# Reading a Helical Interface, One Substitution at a Time

The surface covered by this binder is a patch of helices on a TetR/AcrR family transcriptional regulator from Streptomyces. It mixes greasy side chains with charged ones, so a binder has to satisfy both. The binder is a 70-residue miniprotein that lays three helices against the patch. Every structure and every outcome below was computed, not measured: the effect of each change was inferred from how a structure prediction model rated the interface.

Target sequence: MSWPAVTAADDTTDREHLRSALTSDSWAALHAAIVEAAPGAGSVLEVIDRVVSAMVHVGDRVLFLFASAEGNPSDADTPVANAVDELLVAEIERGQRQGELDATVPARWIQRMVWSIVYTGLHATGDGLVAGHGVDDLIRWTLRGAISAR

Starting binder sequence: RREEIRERFRRFFRRRAEAERRGEDPDDVEELAYELSSAMLSDPGFGEALAEFLDEDWPDLLERVRREAA

Backbone model:
């Protein structure tokens, strides 16, 4: 027996379908941008500089992902999201082994600082607190102070 | 921004209802996803507002659309 298309389940399905499509597109764009930033090439601080630029270029899709994950934590537990996470952690661990990054804290602590500072910069741009042009320089300056080896 | 997002969804569902009344193919959710993704590229802060809308405002929108369709 088939049901009419006009039901509460259709409304929930449309919302879930739309969220899934937007989330998938946003993670794919972010993953591609980070891969294009050439993880593993050069010093880890240089890689992080390029990754920050990639994240800022993806822009509001990053803000969408953060806001969506606050209400729907499973949005950040997908194969593509996990691949991004693993890429970043691997680079941070390399930097800790090579003496570039602070090795006295867990790599995942540094990873969260990278995401948080990028989010802060993008959000500040959206609020008009800082100019969109040059926000990546502010993010990179802040990160270097926070994550570099002492 | 929430009001802009709300109006985009209102237009989408109106077009869909009209197409169904004429026996035509209605707009697809994937087309709306494409439009919203494009807006995220060009409008700072749109992505965060959209995520909040999907979580918080979706039920109120559907209620308004139902009243207007009646």
């Amino acid at each position: 027996m088939s049901w009419p298309a006009v039901t509460a389940a259709d409304d929930t399905t449309d919302r879930e379908h739309l969220r899934s499509a937007l989330t998938s597109d946003s993670w794919a764009a972010l993953h591609a941008a980070i891969v294009e930033a050439a993880p593993g090439a050069g010093s880890v601080l240089e890689v992080i500089d390029r990754v920050v630029s990639a994240m800022v270029h993806v822009g509001d899709r990053v803000l969408f992902l953060f806001a969506s994950a606050e209400g729907n934590p499973s949005d950040a537990d997908t194969p593509v999201a996990n691949a991004v996470d693993e890429l970043l952690v691997a680079e941070i661990e390399r930097g800790q082994r090579q003496g570039e990054l602070d090795a006295t804290v867990p790599a995942r602590w540094i990873q969260r600082m990278v995401w948080s500072i990028v989010y802060t910069g993008l959000h500040a741009t959206g609020d008009g607190l800082v100019a969109g042009h040059g926000v990546d320089d502010l993010i990179r300056w802040t990160l270097r102070g926070a994550i570099s080896a002492r | 921004r929430r009001e802009e997002i709300r109006e985009r969804f209102r237009r989408f569902f109106r077009r869909r209802a009209e197409a169904e009344r004429r026996g035509e193919d209605p707009d697809d959710v994937e087309e709306l996803a494409y439009e919203l993704s494009s807006a995220m590229l060009s409008d700072p802060g749109f992505g965060e507002a959209l995520a909040e809308f999907l979580d918080e405002d979706w039920p109120d929108l559907l209620e308004r659309v139902r009243r207007e369709a009646a």

On the target, L18, L22 and F64 supply much of the hydrophobic surface. Around them sit the acids D11, D14 and D60, the bases R15, R19 and R61, and the polar H17 and H123. In the starting model, the binder's helix 1 reached L18 through F9 and D14 through R16. Helix 2 set V29, L32 and L36 against the region around L18, and M40 and L41 near R61. Helix 3 placed L50 and A51 against F64, D55 beside R19, and W58 over D14, R15 and L18. The backbone of G45, F46 and G47 hydrogen-bonded to D60.

## 1. E30D + S37L

The first design changed two residues on helix 2, E30D and S37L. It ranked higher than the start and became the best design so far. E30 had hydrogen-bonded to the target's H17 and packed on it, and D30 did the same with a shorter acid. S37 had made only slight contact with L22, D25 and R61, whereas L37 packed on L22 and D25. The added hydrophobic contact with L22 probably helped, although the two substitutions were not separated.

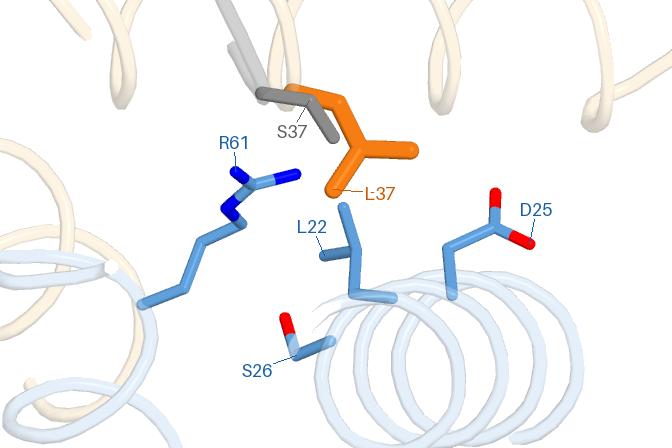
The S37L substitution, with the old side chain in gray, the new one in orange and target residues L22, D25, S26 and R61 in blue. Here and below, any dashes link polar atoms that lie close in one sampled model; the text goes by what most predictions agree on, which may be fewer bonds.

## 2. F9W

On helix 1, F9W exchanged one aromatic side chain for a larger one. Predicted binding was reduced, so F9 stayed. F9 had packed on the target's L18; W9 made only slight contact there, and the whole binder shifted in the model. V29 lost its packing on D14, while L37 gained contact with L18 and L41 with F64. The larger ring may simply have been too bulky for this spot.

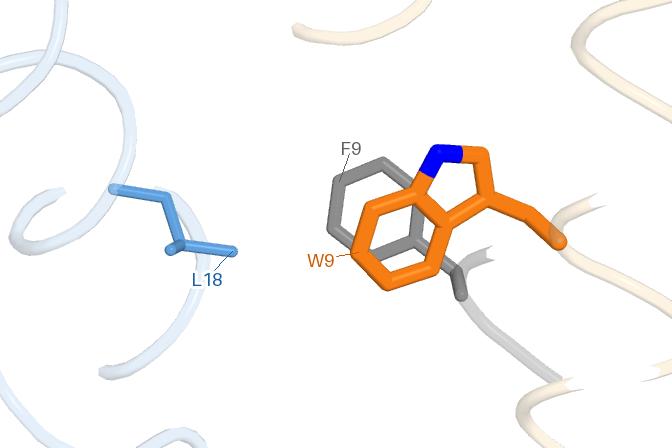
The F9W substitution near target residue L18.

## 3. F13M + R16N

This design altered two helix 1 positions, F13M and R16N. It was predicted to bind worse and was set aside. F13 had packed on the target's A8 and A9, and R16 had formed a salt bridge with D14 as well as a side-chain hydrogen bond to the backbone of A8. Neither M13 nor N16 kept a steady contact with the target. Asparagine has no charge to pair with D14, which is a likely part of the loss, but the effect of F13M cannot be separated from it.

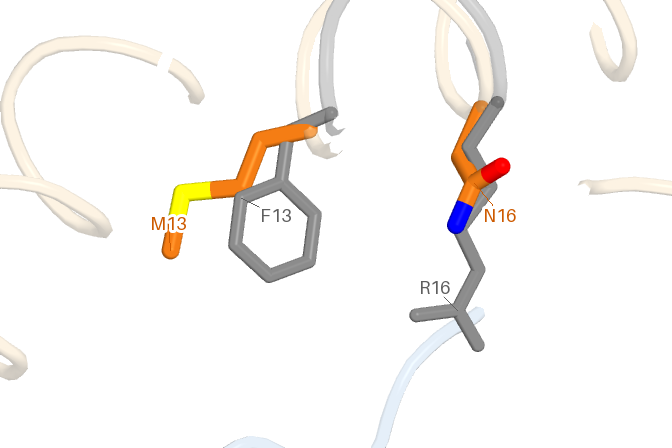
The F13M and R16N substitutions, with the old binder laid onto the new pose and no target residue close enough to be drawn.

## 4. F13Y + A51I

Here F13Y on helix 1 was paired with A51I on helix 3. The pair ranked lower than the best design so far, which was kept. Y13 gave up packing on A8 and A9 for a hydrogen bond to the target's D14. I51 touched the same residues as A51 had: F64, A67 and S68. Elsewhere, R16 lost its hydrogen bond to A8, L54 its packing on R19, and D55 its hydrogen bond to N72. Isoleucine's extra bulk may have disturbed the neighbors on helix 3, but tyrosine could share the blame.

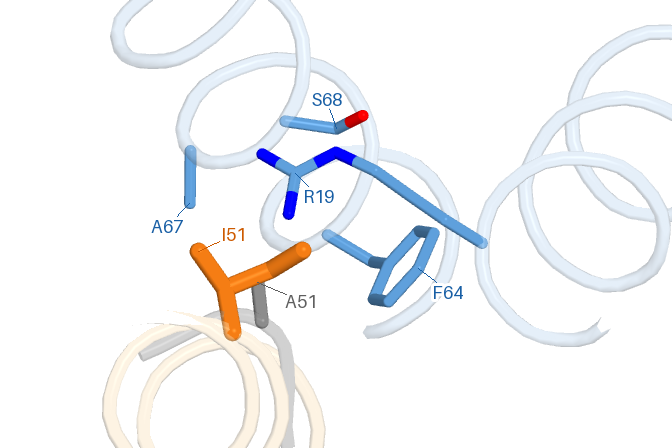
The A51I substitution near target residues R19, F64, A67 and S68.

## 5. V29K + L62N

Two hydrophobic residues were made polar: V29K on helix 2 and L62N on helix 3. Predicted affinity decreased sharply, and the design was dropped. V29 had packed on the target's D14, H17 and L18, and L62 on A9 and D10. With both changed, the model no longer placed the binder with any confidence, so there are no new contacts to interpret. Losing two hydrophobic contacts at once is the probable cause, with no way to divide it between them.

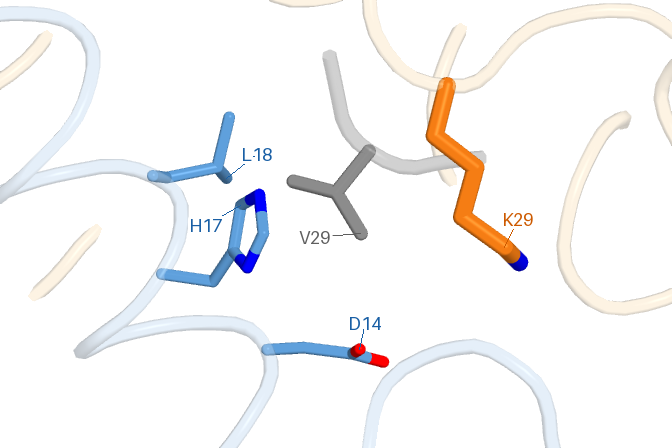
The V29K substitution, with the variant laid onto the earlier design's pose, near target residues D14, H17 and L18.

## 6. D30T + V65L

D30T on helix 2 came with V65L on helix 3. Together they were predicted to be harmless, leaving binding about the same, and the best design so far still had D30 and V65. D30 had hydrogen-bonded to the target's H17 and packed on it; T30 had no steady contact. V65 had packed on A9, and L65 only grazed W3. Several contacts vanished without a clear penalty, which suggests that none of them was carrying much of the predicted binding.

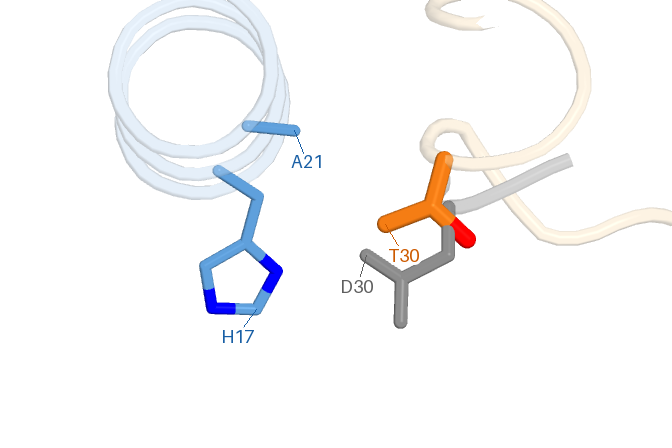
The D30T substitution near target residues H17 and A21.

## 7. A51T + A69I

Both substitutions in this design fell on helix 3: A51T and A69I. The pair was predicted to be very harmful and was not carried forward. A51 had packed on the target's F64, A67 and S68, while A69 had no steady contact. The variant gave no reliable placement of the binder. Threonine is larger and more polar than alanine, which may suit the contact with F64 and A67 poorly, though A69I was not tested apart from it.

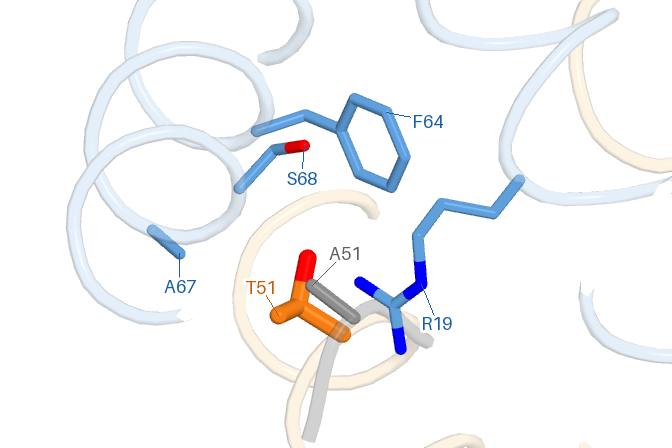
The A51T substitution near target residues R19, F64, A67 and S68.

## 8. F9L + V29I

Two hydrophobic residues were swapped for others, F9L on helix 1 and V29I on helix 2. Predicted binding improved, and both were carried forward in a new best design. L9 no longer packed on the target's L18, but F13 now did. I29 kept V29's contacts with D14, H17 and L18, and R66 gained a salt bridge with D11. Isoleucine offers slightly more hydrophobic surface than valine, a plausible advantage beside L18, but the credit belongs to the pair.

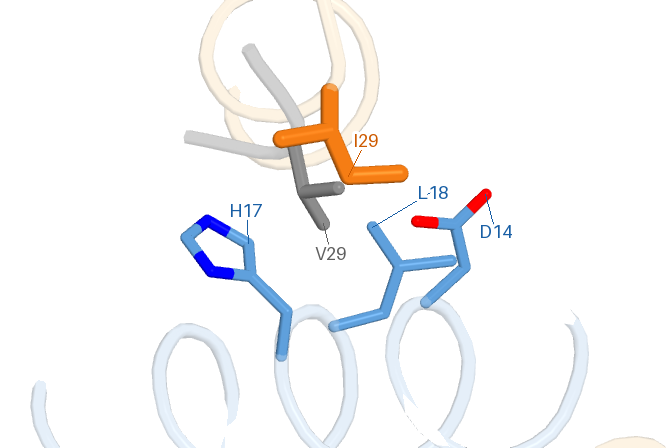
The V29I substitution near target residues D14, H17 and L18.

## 9. D30S + M40I

Next came two helix 2 substitutions, D30S and M40I. The result ranked far lower, so D30 and M40 remained. S30 only brushed the target's H17, where D30 had made a hydrogen bond. M40 had packed on R61 and F64; I40 packed on D60 and R61 instead. Losing the hydrophobic contact with F64 may have mattered, but these few changes do not fully account for so large a drop.

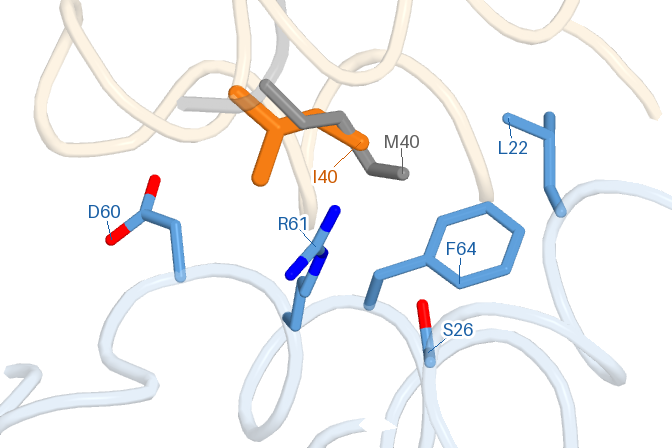
The M40I substitution near target residues L22, S26, D60, R61 and F64.

## 10. P44K + L50R

This design placed two positive charges, P44K in the loop before helix 3 and L50R on helix 3 itself. It was predicted to bind far worse and was rejected. P44 had made only slight contact with the target's D60, whereas L50 had packed on L22 and F64. No trustworthy pose emerged for the variant. A charged arginine is a poor match for those two hydrophobic residues, which makes L50R the likelier culprit, though not a proven one.

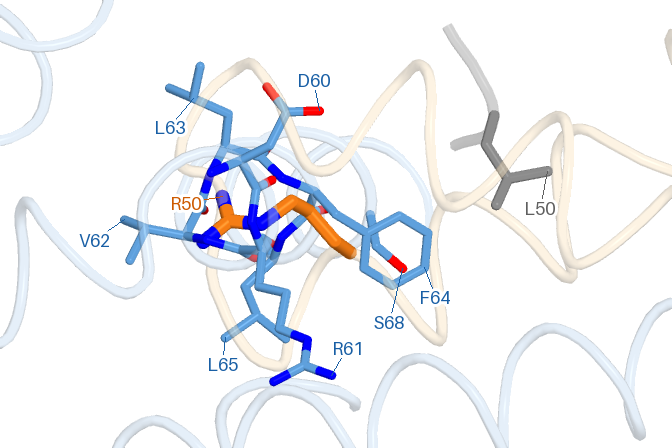
The L50R substitution, with the variant laid onto the earlier design's pose, near target residues D60, R61, V62, L63, F64, L65 and S68.

## 11. D55A

A single substitution on helix 3, D55A, removed an acidic side chain. It was predicted to be harmful, and D55 was retained. D55 had hydrogen-bonded to the target's N72, while A55 merely skimmed R15. L37 gained packing on R61 and E48 a hydrogen bond to Y119, yet these did not make up the difference. Alanine can neither hydrogen-bond through its side chain nor offer a negative charge to this partly basic region, and that probably explains the decline.

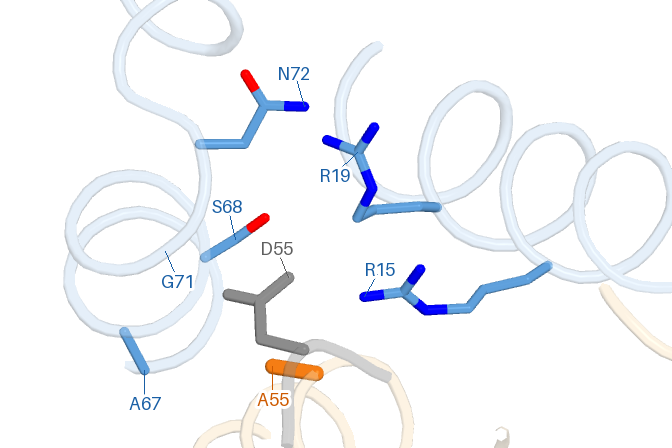
The D55A substitution near target residues R15, R19, A67, S68, G71 and N72.

## 12. L41D

L41D, on helix 2, replaced a hydrophobic side chain with an acidic one. This design ranked higher and became the best so far, with D41 carried forward. L41 had packed on the target's R61; D41 formed a salt bridge with it. L37 also gained packing on R61, and F13 moved its contact from L18 to D14. Because the substitution was made alone, the gain can be assigned to it, and pairing opposite charges is the natural explanation.

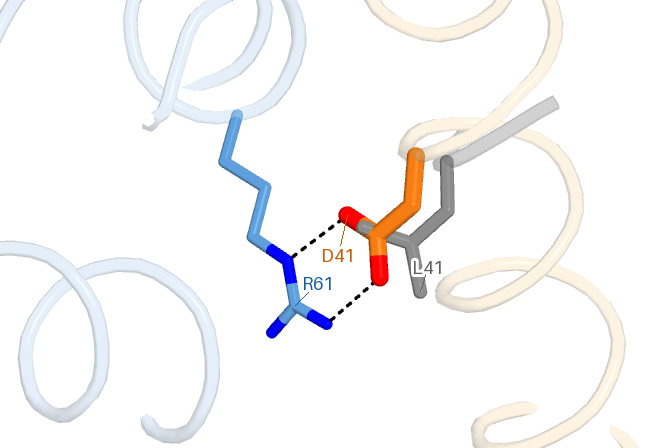
The L41D substitution near target residue R61.

## 13. M40D + D41E

Neighboring helix 2 positions changed here, M40D and D41E. Predicted affinity fell by a large margin, and the design was discarded. M40 had packed on the target's L22, R61 and F64, and D41 had held its salt bridge with R61. The variant had no dependable pose. Since glutamate keeps the negative charge, the likelier problem is an acid at position 40, facing L22 and F64, but the pair was not split.

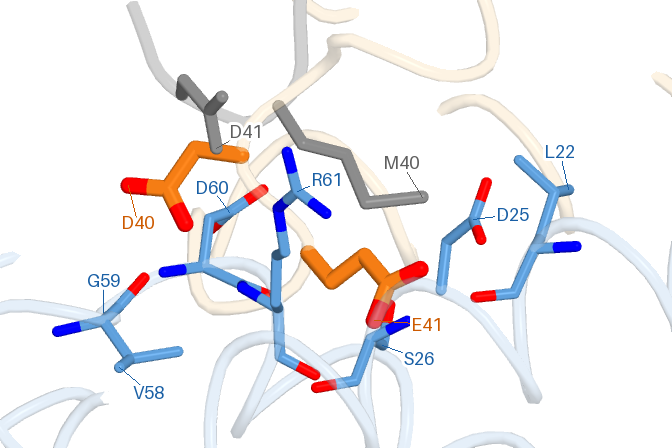
The M40D and D41E substitutions, with the variant laid onto the earlier design's pose, near target residues L22, D25, S26, V58, G59, D60 and R61.

## 14. W58K + D55L

Two helix 3 residues were replaced, W58K and D55L. Predicted binding was greatly reduced, leaving W58 and D55 in place. D55 had formed a salt bridge with the target's R19; L55 packed on G71 instead. W58 had packed on D14 and R15, and its side chain had hydrogen-bonded to the backbone of D11, but K58 only just reached N72. The pose shifted, and E20 ended up near D10, a like charge. Losing both the aromatic contact and the salt bridge probably did the damage.

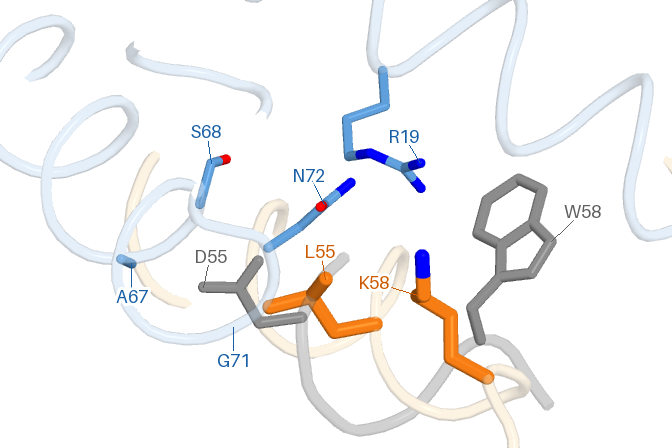
The W58K and D55L substitutions, with the old binder laid onto the new pose, near target residues R19, A67, S68, G71 and N72.

## 15. E4L

E4L, near the start of helix 1, exchanged an acid for a hydrophobic residue. Predicted binding was essentially unchanged, and E4 was kept. Neither side chain had a steady contact with the target, which fits the flat result. The salt bridge between R16 and the target's D14 was missing from this model, with no evident link to the substitution.

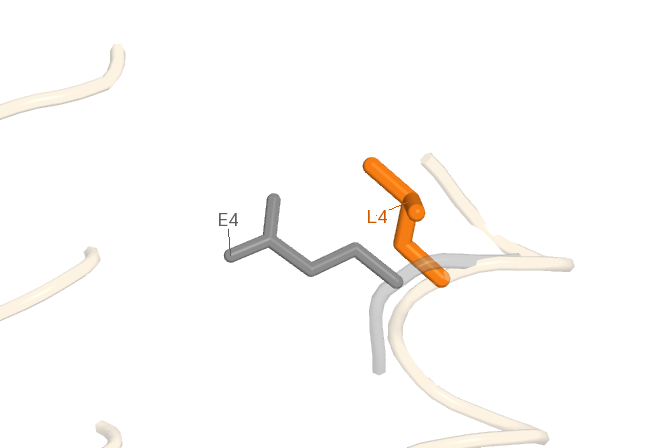
The E4L substitution, with no target residue close enough to be drawn.

## 16. F13K + P44K

Two lysines were introduced, F13K on helix 1 and P44K in the loop. The design was predicted to bind worse, so F13 and P44 stayed. F13 had packed on the target's D14. K13 formed salt bridges with D11 and D14 and packed on W3, while K44 packed on T125 and L62 gained packing on A8. On contacts alone this looks like an improvement, and the contacts do not explain why it ranked lower.

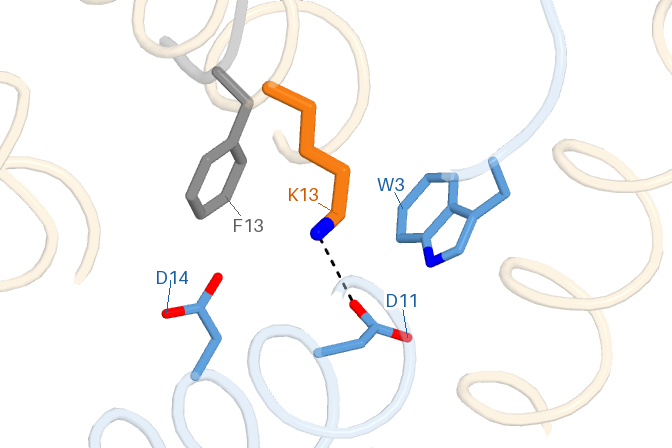
The F13K substitution near target residues W3, D11 and D14.

## The best design overall

The best design overall was the one reached with L41D. It carries F9L, V29I, E30D, S37L and L41D, and it ranked far higher than the start, with a confidently predicted interface.

Best binder sequence: RREEIRERLRRFFRRRAEAERRGEDPDDIDELAYELLSAMDSDPGFGEALAEFLDEDWPDLLERVRREAA

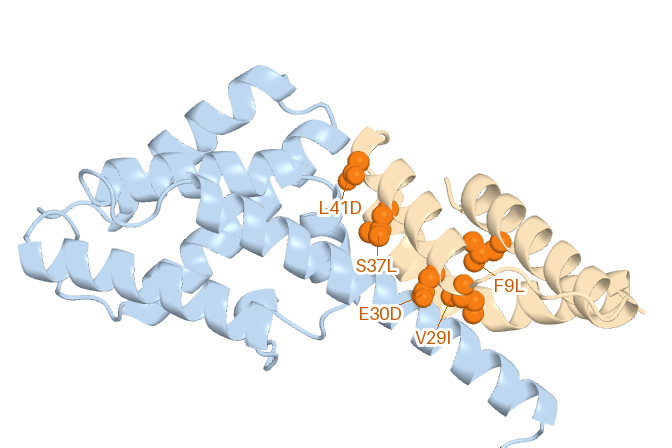
The whole complex, with the target in pale blue, the binder in pale orange and the side chains that differ from the start as orange spheres.

## What this target wants from a binder

The predictions favor a hydrophobic core flanked by well-placed charges. Around L18, L22 and F64, the binder should offer hydrophobic side chains: isoleucine or valine at 29, leucine at 37 and 50, and methionine at 40. Polar or charged replacements at 29, 40 and 50 all appeared in designs that fell far behind, as did isoleucine at 40, though always alongside a second substitution. Position 51, against F64 and A67, seems to want a small alanine, with the same caution.

Charge should answer charge. The clearest case is aspartate at 41 facing R61, which helped on its own. An acid at 55, near R19 and N72, is also favored, since alanine alone did worse there. Arginine at 16 suits D14, and tryptophan at 58 suits the stretch from D11 to R15, but both were tested only in pairs.

Some positions are more forgiving or less clear. Position 4 tolerated leucine, and position 30 tolerated threonine when paired with V65L, so the contact with H17 looks dispensable. At 9, tryptophan alone was unfavorable, while leucine belonged to a successful pair. At 13, phenylalanine remains the safest choice: methionine, tyrosine and lysine all came in pairs that ranked lower, even where lysine gained salt bridges. New contacts in a model, then, do not guarantee a better prediction.